Editing an antibody Fv against a putative Se/S carrier protein-like domain

The target was a putative Se/S carrier protein-like domain-containing protein from Clostridiaceae.

Target sequence: MSQQGFYVVVFDSTHHAISAEKQLKKEKIAFNVIPTPREITASCGLSIKFNAEVLGTVQKVVEQENIAVKGVYIIEKLHDRKRVTQVS

Starting Fv, numbered sequentially along each chain: VH: QVQLQESGAEVMKPGASVKISCKATGYTSDDSYVEWVKQRPGHGLEWIGEIYLGDGKAYYNEKFKGKATFTADTSSNTAYMQLSSLTSEDSAVYYCARYFKSGQYWGQGTTLTVSS VL: DIELTQSPATLSVTPGDSVSLSCRASQSIDGFYHWYQQKSHESPRLLIKYTMFRESGIPSRFSGSGSGTDFTLSINSVETEDFGMYFCQQLYNSIRTFGGGTKLEIK

Every structure and binding outcome described here was predicted by computation, and none was measured.

The first design carried heavy K57N, and its predicted binding was about level with that of the starting Fv, which remained the reference. The lysine, in CDR-H2, had formed a salt bridge with target D80, whereas the neutral asparagine made no lasting contact. That ion pair apparently contributed little, as is common where water competes for the charges.

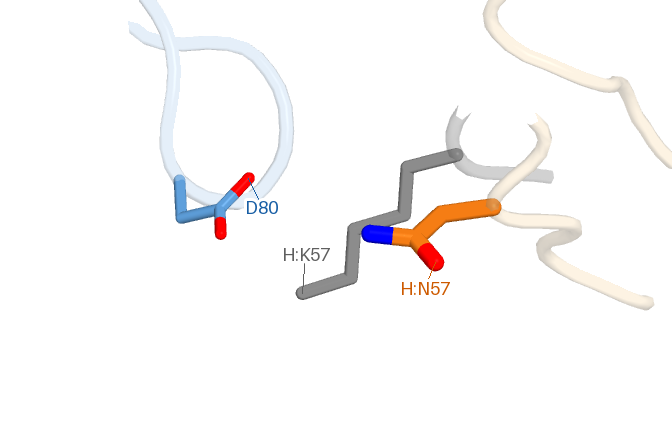
Heavy K57N near target D80, with the old side chain gray, the new one orange and target residues blue. In every panel, a dashed line is a polar contact in that particular model; the description keeps to bonds found in a majority of the models.

Given heavy Y59L, the model expected diminished binding, and the edit was dropped. This CDR-H2 tyrosine had rested against target H79 and hydrogen-bonded to D80. Leucine kept neither contact, and heavy Y33 and E50 also lost hold of target H79. The tyrosine's reach and hydroxyl probably helped to seat this target loop.

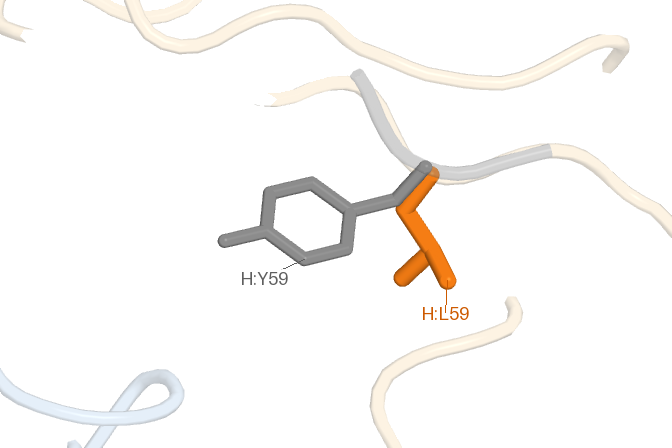
Heavy Y59L, with the old binder laid onto the new pose and no target residue close enough to be drawn.

One would expect the heavy Y99W variant to bind more tightly than the reference, and it became the new reference. Like tyrosine, the CDR-H3 tryptophan lay against target R83 and T85, but it added a hydrogen bond to T85. Heavy Y33 and light S94 gained bonds to the backbone of target L78 and H79, respectively, and light L91 met target L78. The broader ring may have settled the surrounding interface.

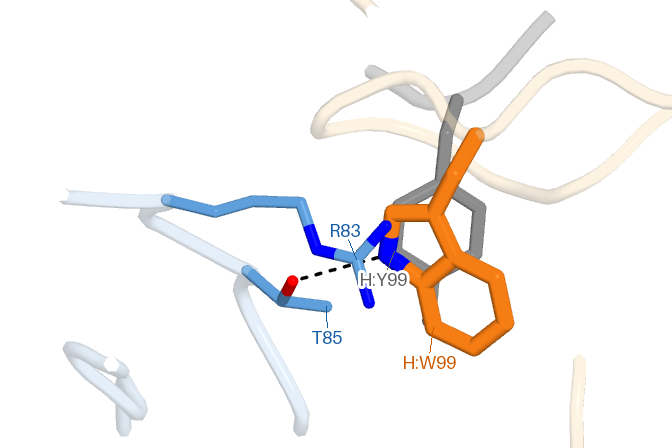
Heavy Y99W beside target R83 and T85.

For heavy Y52T, predicted binding moved downward, and the edit was discarded. Threonine still touched target R81 from CDR-H2, but heavy Y33 left target L78 and H79 for R83, which also paired with heavy E50. An aromatic face offers arginine a broad surface, and the small replacement seems to have let its neighbors rearrange unfavorably.

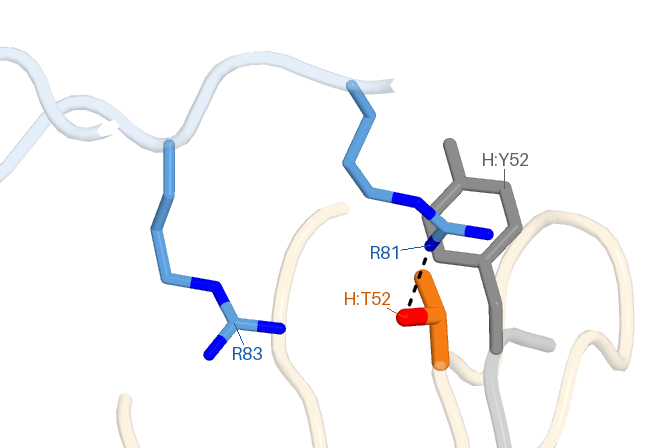
Heavy Y52T with target R81 and R83.

With heavy Y59N + light S94W, the model anticipated weaker binding, so neither was kept. Both new residues touched target H79, but heavy N59 lacked the bond to target D80, and light W94, in CDR-L3, lacked the bond to the H79 backbone. Heavy Y33 and E50 again lost contacts with target H79. The pattern resembled that of heavy Y59L, although either edit could have been responsible.

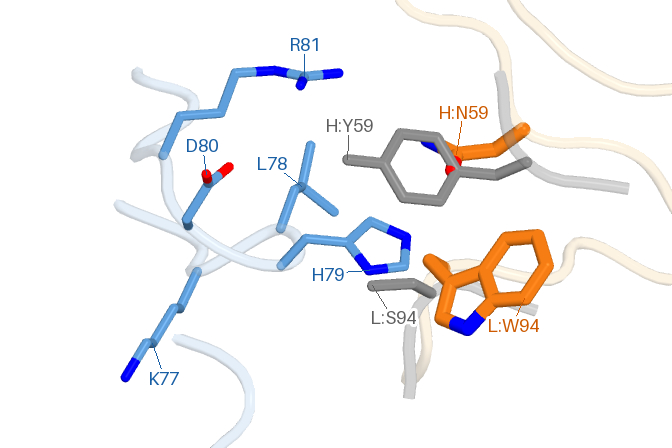
Heavy Y59N + light S94W around target L78, H79 and D80.

The light F53Y variant was expected to bind more weakly than the reference and was set aside. The CDR-L2 phenylalanine had nestled among target Y7, L55, V87 and S88. Tyrosine gained a hydrogen bond to target Q59 but lost Y7, while light L91 and S94 lost their target contacts. This largely hydrophobic patch appeared to prefer a ring without a hydroxyl.

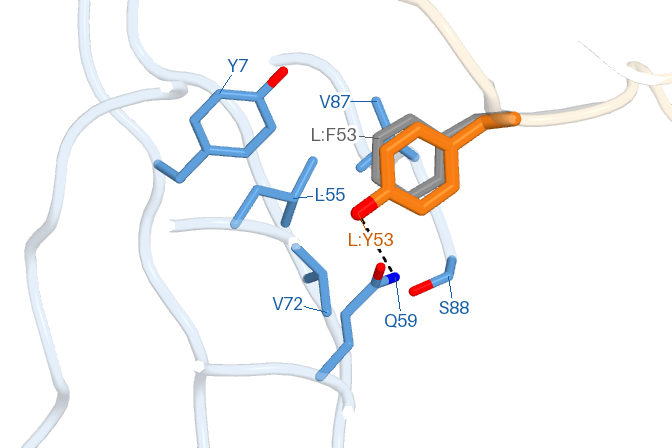
Light F53Y among target Y7, L55, Q59 and V87.

Heavy Y33H + light Y50I sent predicted binding sharply downward, and the pair was rejected. In CDR-H1, histidine engaged target R83 in place of the tyrosine's partners, L78, H79 and R81. In CDR-L2, isoleucine kept target I74 and V87 and reached Y7, but gave up T85 and the hydrogen bond to E76. Heavy W99 lost contacts too. Two residues that combined ring packing with hydrogen bonding had gone at once, so their shares of the loss could not be separated.

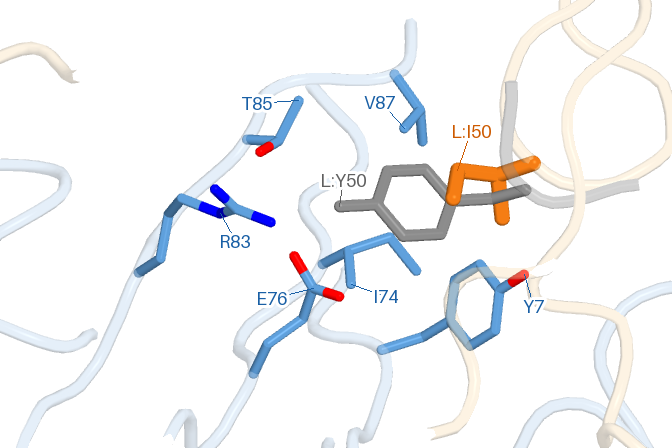
Light Y50I with target Y7, I74, E76, T85 and V87.

Given heavy W99E + light N93A, the model expected reduced binding, and the reference stood. Glutamate only grazed target T85 and formed no salt bridge with R83, despite their opposite charges. In CDR-L3, a backbone bond to target Q4 gave way to faint contact with M1 and S2. Loss of the indole surface was a plausible cause, though this design did not isolate it.

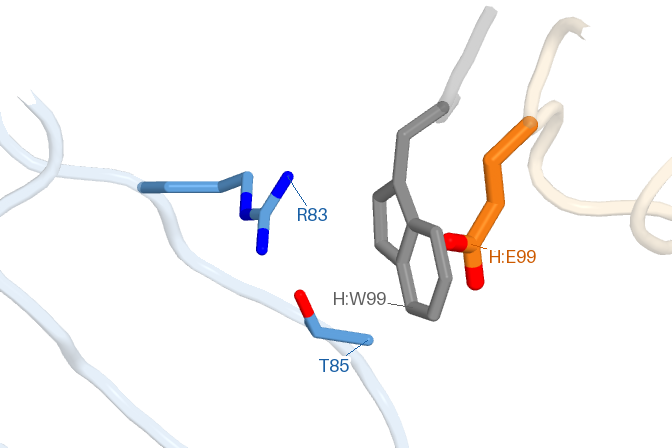
Heavy W99E near target R83 and T85.

The heavy K101Y variant was predicted to bind about as tightly as the reference and was not adopted. This CDR-H3 position traded contact with target V84 for a hydrogen bond between its backbone and that of target Q86. Such a bond needs no particular side chain, and the lysine had made it in the starting Fv.

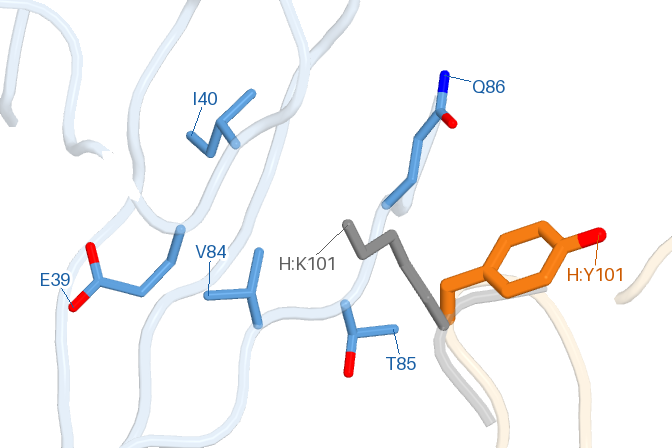
Heavy K101Y near target V84, T85 and Q86.

Heavy D55W + light F32N produced no clear movement in predicted binding, and neither was retained. The CDR-H2 position exchanged a salt bridge with target R81 for contact with E39. In CDR-L1, asparagine merely brushed target I74, where phenylalanine had covered Q4, G5, I74 and E76. The pose shifted, and new salt bridges joined heavy E35 to target R83 and heavy E50 to target R81, perhaps offsetting the losses.

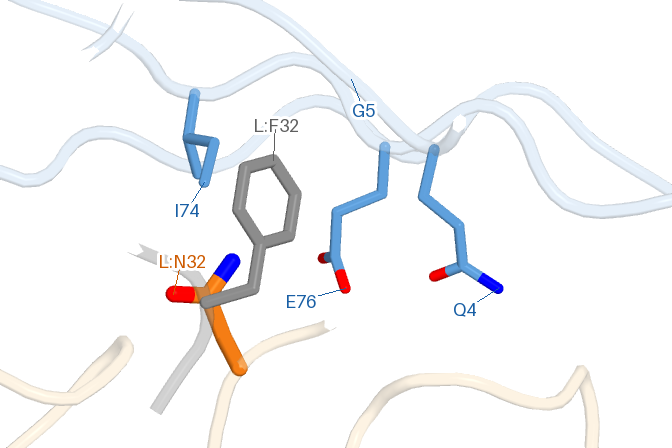
Light F32N with target Q4, G5, I74 and E76.

With light S94D, the model expected essentially unaltered binding, and serine stayed. Aspartate preserved both the contact with target H79 and the bond to its backbone, although light L91 slipped off target L78. Either small polar residue seemed adequate here.

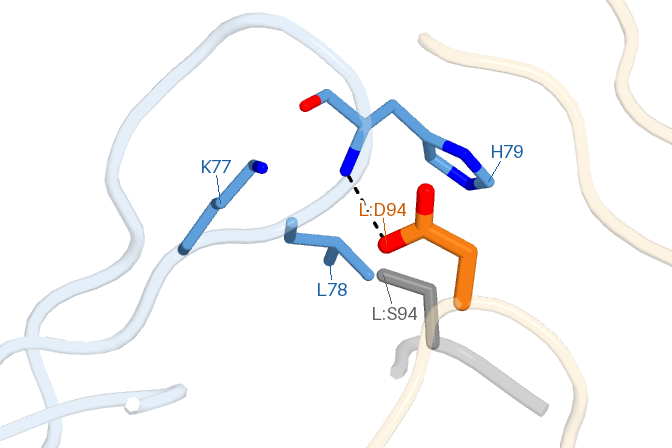
Light S94D beside target K77, L78 and H79.

One would expect light G31F + light Y92H to tighten binding, and this design became the reference. In CDR-L1, glycine had scarcely reached target A52, whereas phenylalanine sat against it. In CDR-L3, the tyrosine's marginal contacts with target M1 and Q4 disappeared with histidine. Added nonpolar contact was the likelier source of the gain, but neither edit was tested alone.

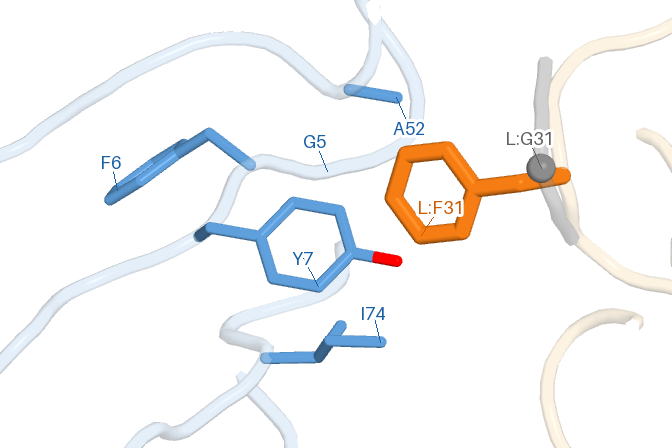
Light G31F near target Y7, A52 and I74.

For light F32L, predicted binding held about steady, and the reference was unchanged. Leucine touched target Q4 as phenylalanine had, while light F31 gained target F6 and heavy K101 lost target V84. An aromatic ring appeared unnecessary at light position 32.

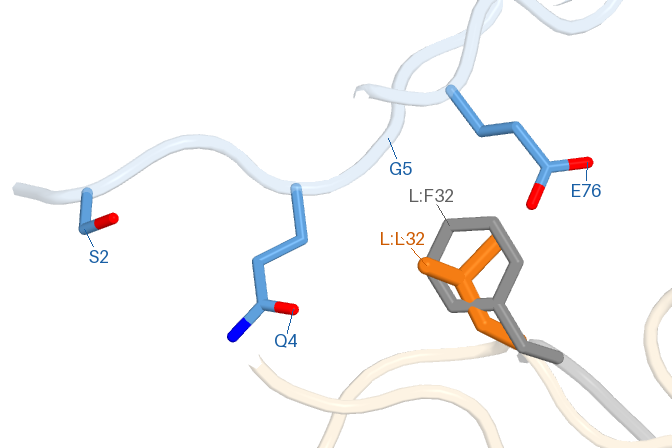
Light F32L near target Q4, G5 and E76.

Given light Y33F + light L91K, the model expected improved binding, and both edits entered the reference. Light position 33, in CDR-L1, made no stable target contact with either residue. Lysine in CDR-L3 kept the leucine's contact with target L78 and added a salt bridge to E76 and a hydrogen bond to the K77 backbone. Its long aliphatic stem and charged tip probably outweighed the hydrogen bonds lost by heavy Y33 and W99, although an indirect contribution from light F33 remained possible.

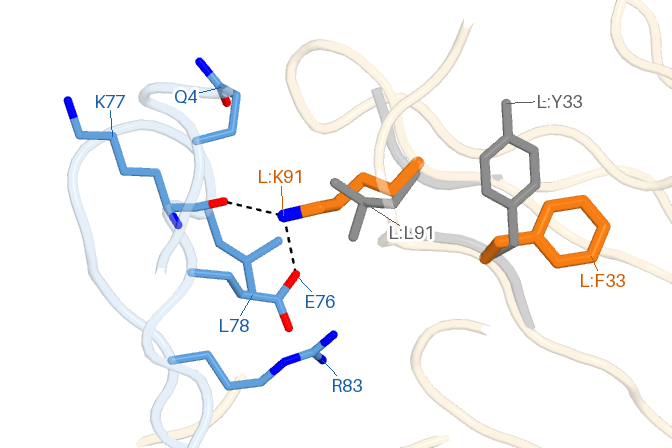
Light Y33F + light L91K with target E76, K77 and L78.

The heavy Y33F + light N93D variant was expected to bind about as tightly as the reference and was not carried forward. Phenylalanine lost the bond to the target L78 backbone but still lay against L78, H79 and R81. Aspartate gave up only a glancing contact with target Q4, and heavy K101 regained its backbone bond to target Q86. The ring at heavy position 33 thus seemed to matter more than its hydroxyl.

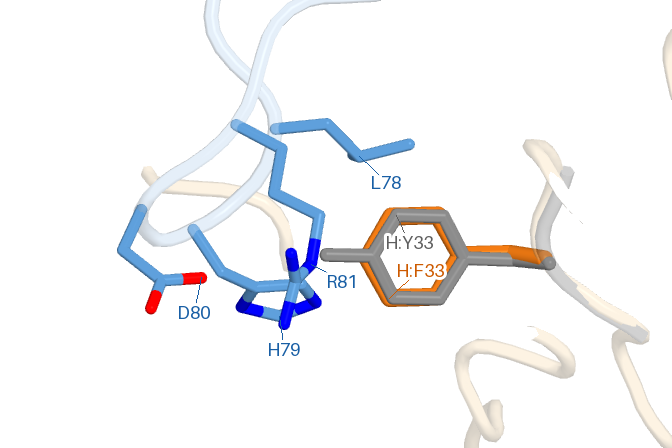
Heavy Y33F against target L78, H79 and R81.

The best design combined heavy Y99W + light G31F + light Y33F + light L91K + light Y92H. It was predicted to bind far better than the starting Fv, with a confidently modelled interface.

Final Fv: VH: QVQLQESGAEVMKPGASVKISCKATGYTSDDSYVEWVKQRPGHGLEWIGEIYLGDGKAYYNEKFKGKATFTADTSSNTAYMQLSSLTSEDSAVYYCARWFKSGQYWGQGTTLTVSS VL: DIELTQSPATLSVTPGDSVSLSCRASQSIDFFFHWYQQKSHESPRLLIKYTMFRESGIPSRFSGSGSGTDFTLSINSVETEDFGMYFCQQKHNSIRTFGGGTKLEIK

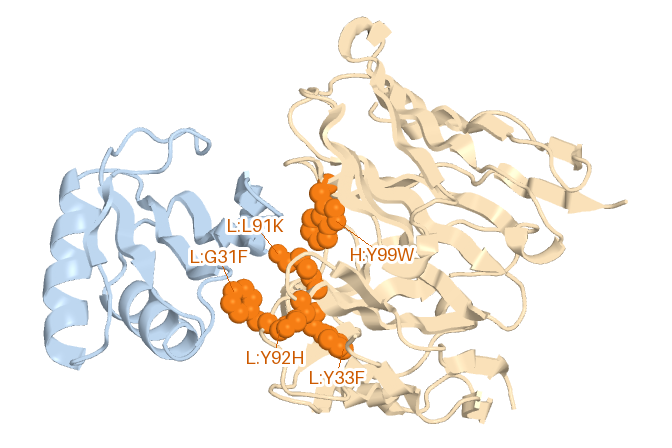
The final complex, with the target pale blue, the binder pale orange and side chains that differ from the start shown as orange spheres.

Overall, the predictions favored aromatic residues around the target segment from L78 to T85: a six-membered ring at heavy 33, tyrosines at heavy 52 and 59, and tryptophan at heavy 99. On the target's hydrophobic patch of Y7, A52, L55, I74 and V87, they favored phenylalanine at light 53 and, on evidence from paired edits, phenylalanine at light 31 and tyrosine at light 50. Target E76 appeared to suit both that tyrosine's hydroxyl and a lysine at light 91, while a small polar residue at light 94 served the backbone of target H79.

Heavy 57 and 101 and light 32 tolerated the substitutions tried, without predicted gain. The predictions argued against shrinking the aromatic residues that carried the interface, adding a hydroxyl at light 53, or accepting a new polar contact at the expense of established packing.